# Fitting a nanobody to a YdhG-like domain

The surface this nanobody covers is a stretch of β-sheet and its flanking loops on a bacterial YdhG-like domain-containing protein. Aromatic and aliphatic side chains lie there alongside charged ones. All structures and binding outcomes described here are computed, not measured.

Target sequence: MDQKVKNLLDDWQKSNPALYEIANSVRTKIGQLADMASEEVKYGGILFAAPEPFCGIFVYKQHVTVEFAHGAEMADPHGLLEGKGKGRRHLKLHTLEDVENKHLTDYLRLAQQAAE

Starting nanobody: QVQLQESGGGLVQPGSSLRLSCAASGFTFEDYDMHWVRQAPGKGPEWVSIILDDPDEPNYATSVKGRFSISRDNPSKTLYLQMNSLRPEDSAVYYCARAKGPPKSMHDIDIAKMYRGQGTQVTVSS

Predicted starting complex, target first:
Amino acid sequence: MDQKVKNLLDDWQKSNPALYEIANSVRTKIGQLADMASEEVKYGGILFAAPEPFCGIFVYKQHVTVEFAHGAEMADPHGLLEGKGKGRRHLKLHTLEDVENKHLTDYLRLAQQAAE
Amino acid sequence: QVQLQESGGGLVQPGSSLRLSCAASGFTFEDYDMHWVRQAPGKGPEWVSIILDDPDEPNYATSVKGRFSISRDNPSKTLYLQMNSLRPEDSAVYYCARAKGPPKSMHDIDIAKMYRGQGTQVTVSS
Repeated sequence: MDQKVKNLLDDWQKSNPALYEIANSVRTKIGQLADMASEEVKYGGILFAAPEPFCGIFVYKQHVTVEFAHGAEMADPHGLLEGKGKGRRHLKLHTLEDVENKHLTDYLRLAQQAAE
Repeated sequence: QVQLQESGGGLVQPGSSLRLSCAASGFTFEDYDMHWVRQAPGKGPEWVSIILDDPDEPNYATSVKGRFSISRDNPSKTLYLQMNSLRPEDSAVYYCARAKGPPKSMHDIDIAKMYRGQGTQVTVSS
């Protein structure tokens, strides 16, 4: 694990354990989906590439955001993607249950495919 | 032409506050994430903060979180950085910055290659 990634995870765990649990669940699912995805700290979040950049995890005051780098190119089968830009879309996760209820695994797979 | 003009720096004592401003022109300001980047002598550029085109979601480098506050005023096309509890290690030239390409992806942004102004010097010294 990169030292900057470890430091950021420790900071999240210390400052907001509940949102840390959500972020860590998302990170675990990314690792299960994407073989050897690389992790990099940027802009206060963790960005993932496998091998191309495809998503990021950000912890805010009251939610975790999963940002999809090529989100405008992704199918949105559940209608849950948010964002107005030309490239990125995101999901906001307020509870651990949102990981499943908002179909995160489906969107992670679509995000990886859109990056290829 | 993208233009960014930083101001508000100065020489202050530790524990002081400063408010930086950045006047933007030549692009649709409200459509872009905006950044503050700083560079101390002999060091590479360091990312400080981002405020998204959605102003409710700012983020900060760990070294400044809790002390600095980024904000924007889209009608006046102005970006701000409120810096409180300044420390000697905050001494740097501060740059207002925007990615060169359309606001597609944060993954492809190299902070050394962003549009930025001439910068404003902040010096925190006893």

Residues are numbered sequentially along each chain, not by an antibody scheme. The nanobody begins with contacts from its framework and its three binding loops, CDR1, CDR2 and CDR3. Each mutant is made from the running best and compared with it, and its swaps are kept only if it ranks better.

## 1. N59Y

Swapping CDR2's Asn59 for tyrosine gives a predicted loss. The asparagine hydrogen-bonds to the backbone of target Tyr43 and rests against target Tyr60. The mutant cannot be placed reliably, so its contacts are unknown, but a bulky ring may be unable to reproduce the amide's bond.

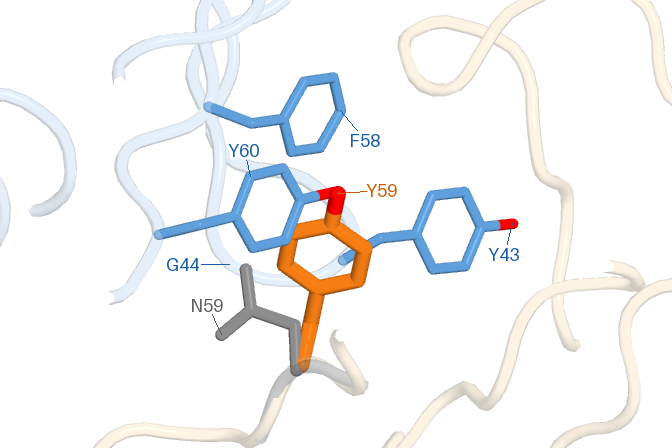
N59Y laid onto the earlier design's pose, with the old side chain gray, the new one orange, and target Tyr43, Gly44, Phe58 and Tyr60 blue. Here and below, any dashes link polar atoms that lie close in one sampled model; some don't hold up in repeat predictions, and the text doesn't count them.

## 2. N59T

Threonine at the same position ranks worse. Again the modelled placement is too uncertain to read. Since both a large and a small replacement lose ground, asparagine's particular reach toward the target backbone probably matters.

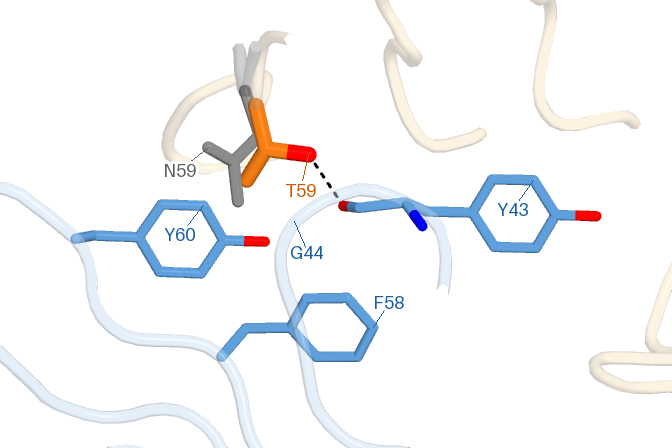
N59T beside target Tyr43, Gly44, Phe58 and Tyr60.

## 3. E57S

Shortening CDR2's Glu57 to serine leaves the ranking about level. Serine still lies against target Tyr60 but gives up the salt bridge to target Lys92, and binder Ile109 loses its backbone hydrogen bond to target Lys42. Neither link appears essential here. The starting design remains the running best.

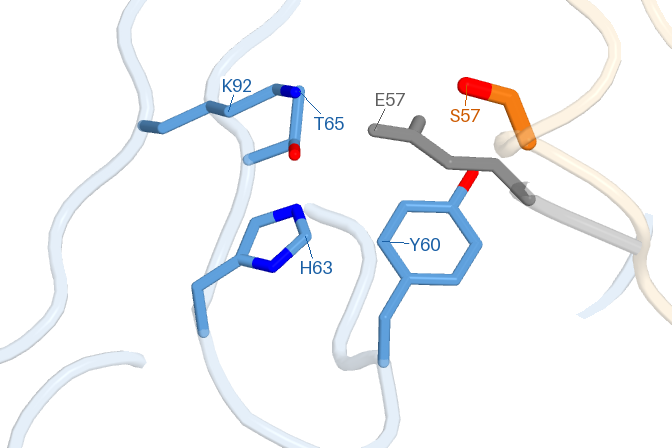
E57S with target Tyr60, His63, Thr65 and Lys92.

## 4. K104L

Leucine in place of CDR3's Lys104 brings a predicted loss. The lysine only grazes target Ala69, Gly87 and Arg88, and the mutant has no dependable pose, so the contacts do not explain the result.

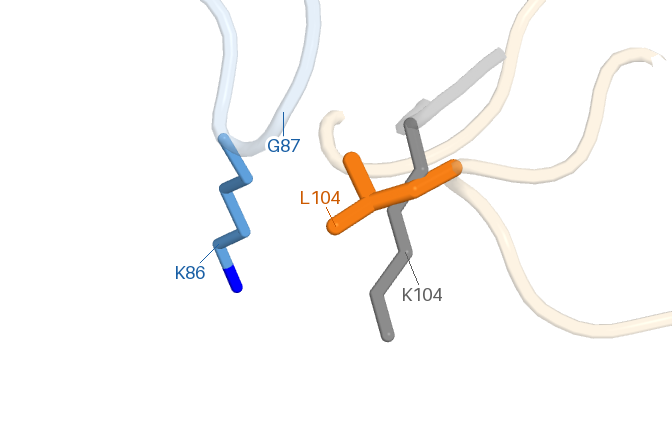
K104L near target Lys86 and Gly87.

## 5. M106Y and I109M

With tyrosine at 106 and methionine at 109, this CDR3 mutant ranks about the same. Met106 lies against target Tyr43 and Phe58, whereas Tyr106 meets target Leu47, Ala69 and Arg88 and hydrogen-bonds to Glu67. Met109 keeps isoleucine's backbone bond to target Lys42 but trades its Tyr43 contacts for packing on Lys42 and Leu47. The new contacts may simply offset the old, and neither swap is kept.

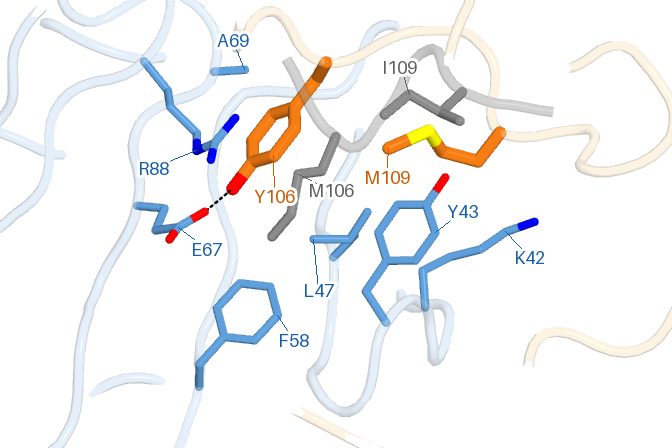
M106Y and I109M among target Lys42, Tyr43, Leu47, Phe58 and Glu67.

## 6. M106H and H107F

Histidine at 106 and phenylalanine at 107, both in CDR3, yield a predicted gain. His106 retains methionine's contacts with target Tyr43 and Phe58, adds Leu47, and hydrogen-bonds to Glu67 through both side chain and backbone. Phe107 covers target Leu47 and Pro53, as histidine does, and extends to Cys55, Gly56 and Ala69.

A polar ring plausibly suits the acidic spot and a nonpolar ring the hydrophobic patch, though this mutant cannot divide the credit. Both swaps enter the running best.

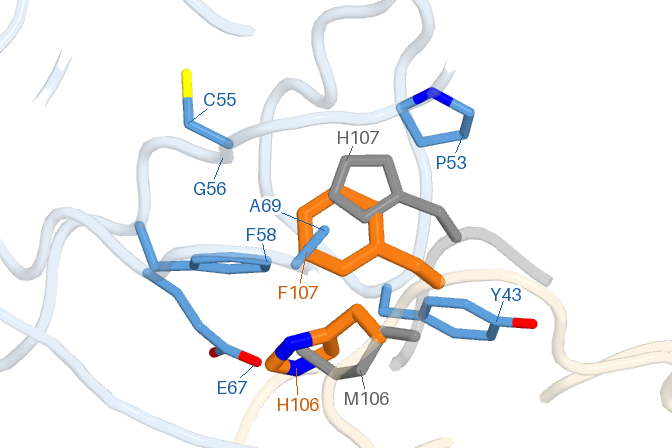
M106H and H107F with target Tyr43, Pro53, Cys55, Phe58, Glu67 and Ala69.

## 7. D33R

Reversing the charge of CDR1's Asp33 with arginine causes a large predicted loss. Aspartate forms a salt bridge with target Arg88. Arginine pairs with target Glu67 instead, but presses its positive charge close to Arg88, and repulsion is a likely cost. Binder Asn59 and His106 also lose their packing against target Tyr43.

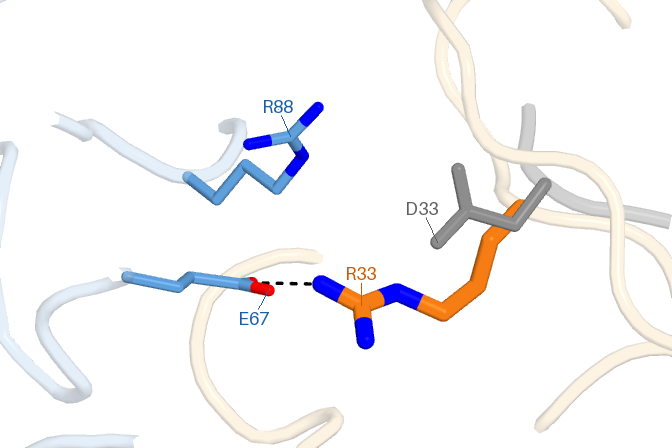
D33R with target Glu67 and Arg88.

## 8. L52Y

The mutant with tyrosine for CDR2's Leu52 ranks worse. Leucine only brushes target Tyr60 and Arg88, while tyrosine hydrogen-bonds to Tyr60. However, binder Glu57 abandons its bonds to target His63 and Lys92 for contacts with Lys61, and binder Asp56 picks up Lys92. The larger ring may disturb the loop more than its new bond repays.

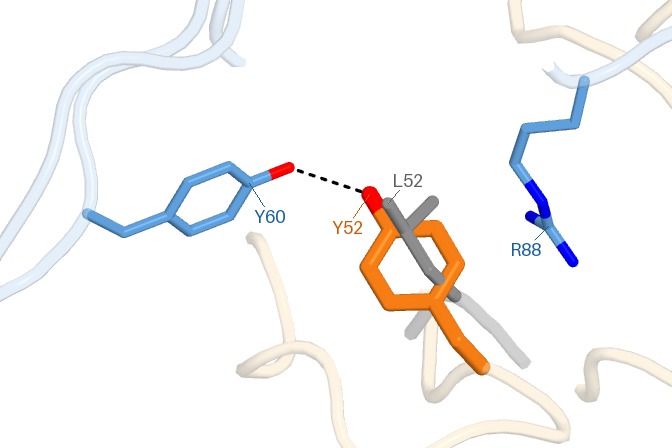
L52Y beside target Tyr60 and Arg88.

## 9. L52F and S105Y

Combining phenylalanine at CDR2 position 52 with tyrosine at CDR3 position 105 produces a predicted loss. Both original residues touch the target only lightly. Phe52 now packs against target Phe58 and Arg88, and Tyr105 against target His70, but the nanobody shifts and its Glu57 loses the bonds to target His63 and Lys92. Either ring, or both, could be responsible.

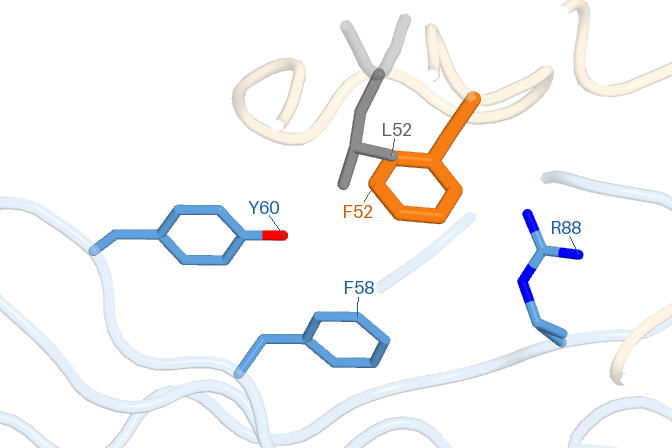
L52F with target Phe58, Tyr60 and Arg88.

## 10. D56S

Serine for CDR2's Asp56 ranks far better and joins the running best. The aspartate has no lasting contact with the target, and serine merely skims target Tyr60 and Lys61. Binder His106 gains packing on target Glu67, while binder Ile109 loses its backbone bond to target Tyr43.

These small changes do not explain so large a gain. Removing a charge between binder Asp54 and Glu57 might ease repulsion within the loop.

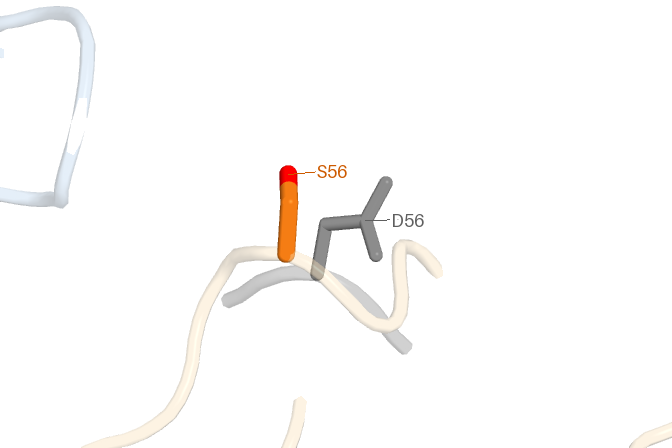
D56S, with no target residue near enough to be drawn.

## 11. D54Y

A large predicted loss follows the swap of CDR2's Asp54 for tyrosine. In the running best, the aspartate forms a salt bridge with target Lys92; the neutral ring makes only glancing contact with target Lys84 and Arg88. Binder Glu57 also lets go of target His63. The charge pair probably helps hold CDR2 in place.

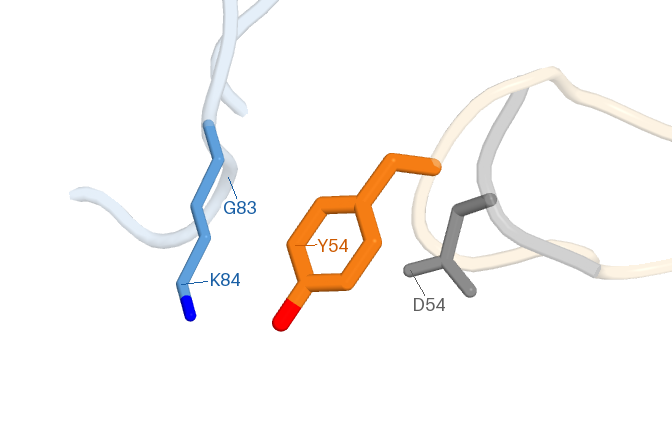
D54Y near target Gly83 and Lys84, with the old binder laid onto the new pose.

## 12. S105M

Lengthening CDR3's Ser105 to methionine ranks far worse. Serine sits against target Glu67, whereas methionine reaches to target Ala69 and Arg88. Binder His106 loses its backbone bond to Glu67, and binder Asp54 its bridge to target Lys92. The longer side chain seems to keep the loop from seating closely.

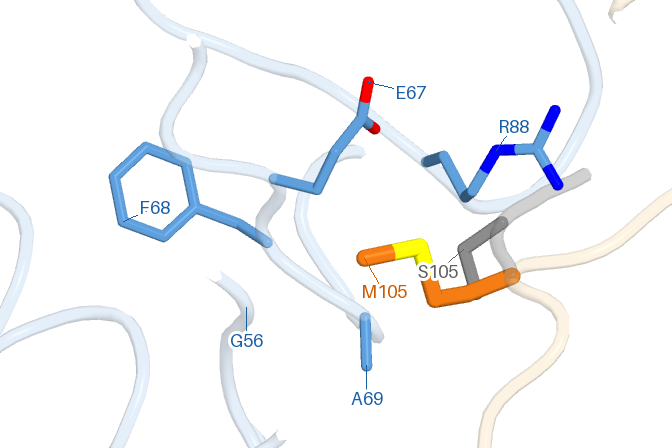
S105M among target Glu67, Phe68, Ala69 and Arg88.

## 13. D31P and K104P

Prolines at CDR1 position 31 and CDR3 position 104 give a large predicted loss. Asp31's faint contact with target Lys84 disappears, while Pro104 lies more firmly on target Gly87 and Arg88 than lysine does. Binder Asp54 parts from target Lys92, and binder Asn59 stops packing on target Tyr43. Proline restricts the backbone and could distort either loop, but the two effects cannot be separated.

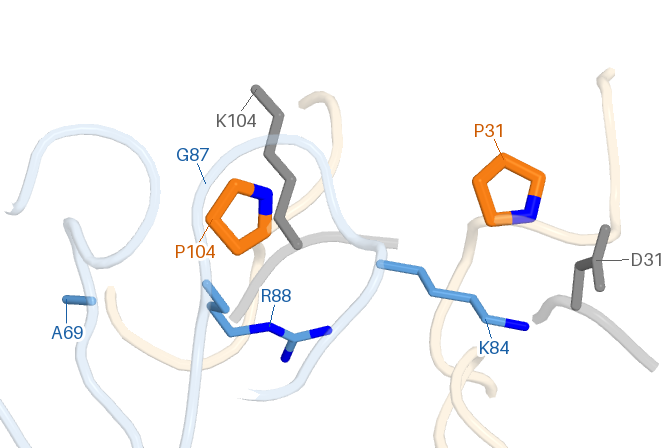
D31P and K104P with target Ala69, Lys84, Gly87 and Arg88.

## 14. S105G

Trimmed from serine to glycine at position 105, the nanobody ranks far worse. The packing on target Glu67 gives way to a slight touch on Arg88, the pose moves, and binder Asp54 loses target Lys92. Read alongside methionine and the tyrosine double mutant, this suggests that the site needs a small side chain, with glycine perhaps too flexible or too slight.

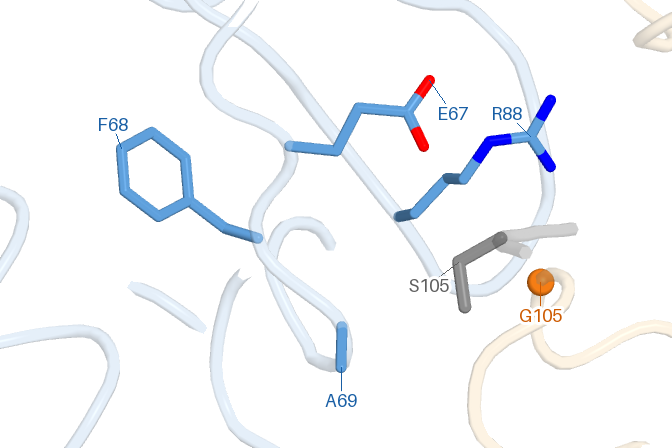
S105G near target Glu67, Phe68, Ala69 and Arg88.

## 15. E57M

Replacing CDR2's Glu57 with methionine leads to a predicted loss. Methionine preserves the packing on target Tyr60 and His63, but not the hydrogen bond to His63 or the salt bridge to Lys92. Because serine is tolerated in the starting design, polarity may matter more than charge, or glutamate may count for more now that it engages His63.

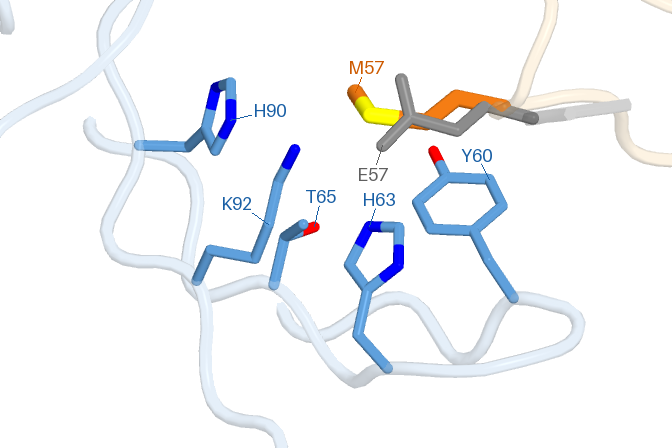
E57M beside target Tyr60, His63, Thr65 and Lys92.

## 16. F107H and I111T

Returning position 107 to histidine while swapping Ile111 for threonine, both in CDR3, ranks far worse. His107 keeps target Leu47 and Pro53 but no longer covers Cys55 and Ala69. Thr111 loses isoleucine's marginal contact with target Tyr43, and the pose shifts. The result fits a preference for phenylalanine on this nonpolar patch, although the threonine may contribute.

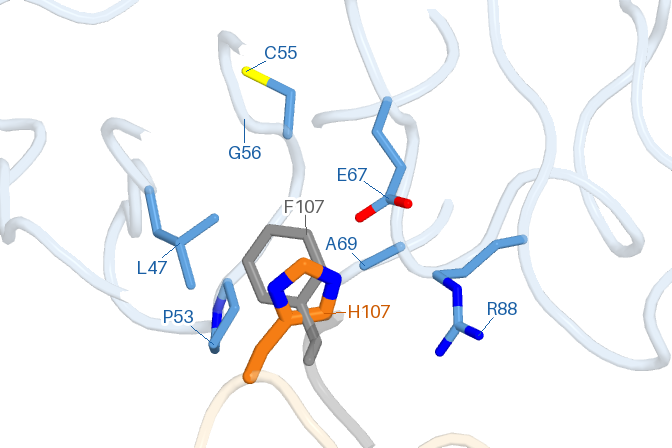
F107H with target Leu47, Pro53, Cys55 and Ala69.

## 17. L52T

Threonine for CDR2's Leu52 results in a large predicted loss. Both residues only skirt target Tyr60 and Arg88, so direct contacts explain little. Nearby, binder Asp54 and Glu57 both lose their salt bridges to target Lys92. Taken with the aromatic swaps, this suggests that leucine's size and shape support the loop's arrangement.

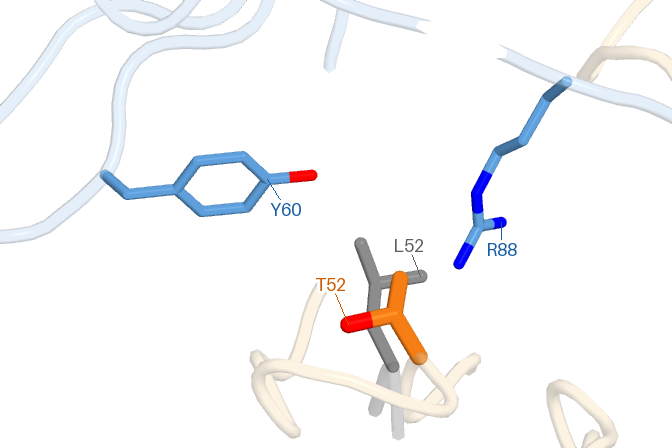
L52T near target Tyr60 and Arg88.

## 18. D33W

Tryptophan in place of CDR1's Asp33 gives a predicted gain and is kept. The salt bridge to target Arg88 is replaced by packing against it, and binder Glu57 switches its own bridge from target Lys92 to Arg88. An indole ring can interact favorably with a cation, so position 33 seems to accept an acid or an aromatic partner for Arg88, but not another positive charge.

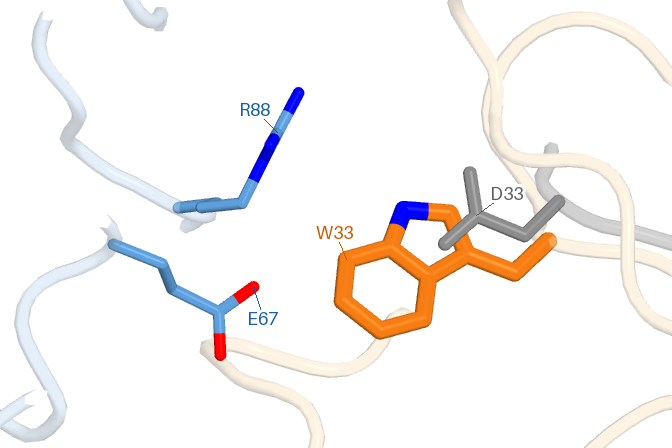
D33W beside target Glu67 and Arg88.

## What this target wants from a binder

The best design overall carries D33W, D56S, M106H and H107F. It ranks far better than the start, and its interface is predicted with confidence.

Final nanobody: QVQLQESGGGLVQPGSSLRLSCAASGFTFEDYWMHWVRQAPGKGPEWVSIILDDPSEPNYATSVKGRFSISRDNPSKTLYLQMNSLRPEDSAVYYCARAKGPPKSHFDIDIAKMYRGQGTQVTVSS

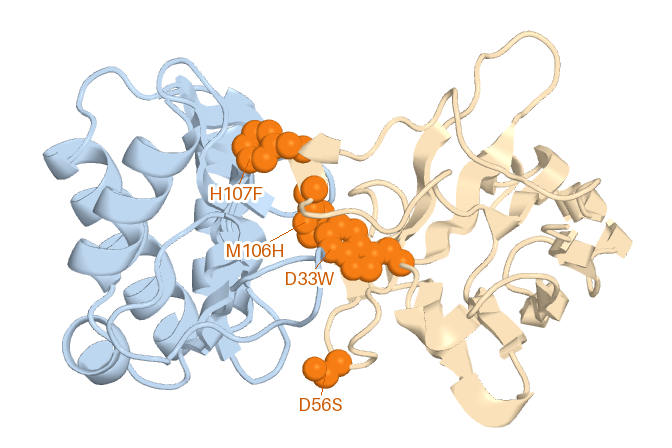
The whole final complex, with the target pale blue, the binder pale orange, and side chains that differ from the start as orange spheres.

In CDR3, the predictions favor a compact hydrogen-bonding ring, His106, against target Tyr43, Phe58 and Glu67, together with a nonpolar ring, Phe107, on target Leu47, Pro53, Cys55 and Ala69. Beside them, the small Ser105 fits against target Glu67. In CDR1, they favor tryptophan at 33 against target Arg88.

In CDR2, the favored contacts are largely polar: Asp54 pairs with target Lys92, Glu57 bonds to target His63, Thr65 and Arg88, and Asn59 reaches the backbone of target Tyr43. Leucine at 52 and neutral serine at 56 are preferred even though they hardly meet the target.

The predictions argue against a positive charge at 33, tyrosine at 54, methionine at 57, bulk or glycine at 105, and the replacements tried for Leu52, Asn59 and Lys104. A new local contact often comes with a worse ranking when neighboring residues lose theirs, so each swap is best judged across the whole interface.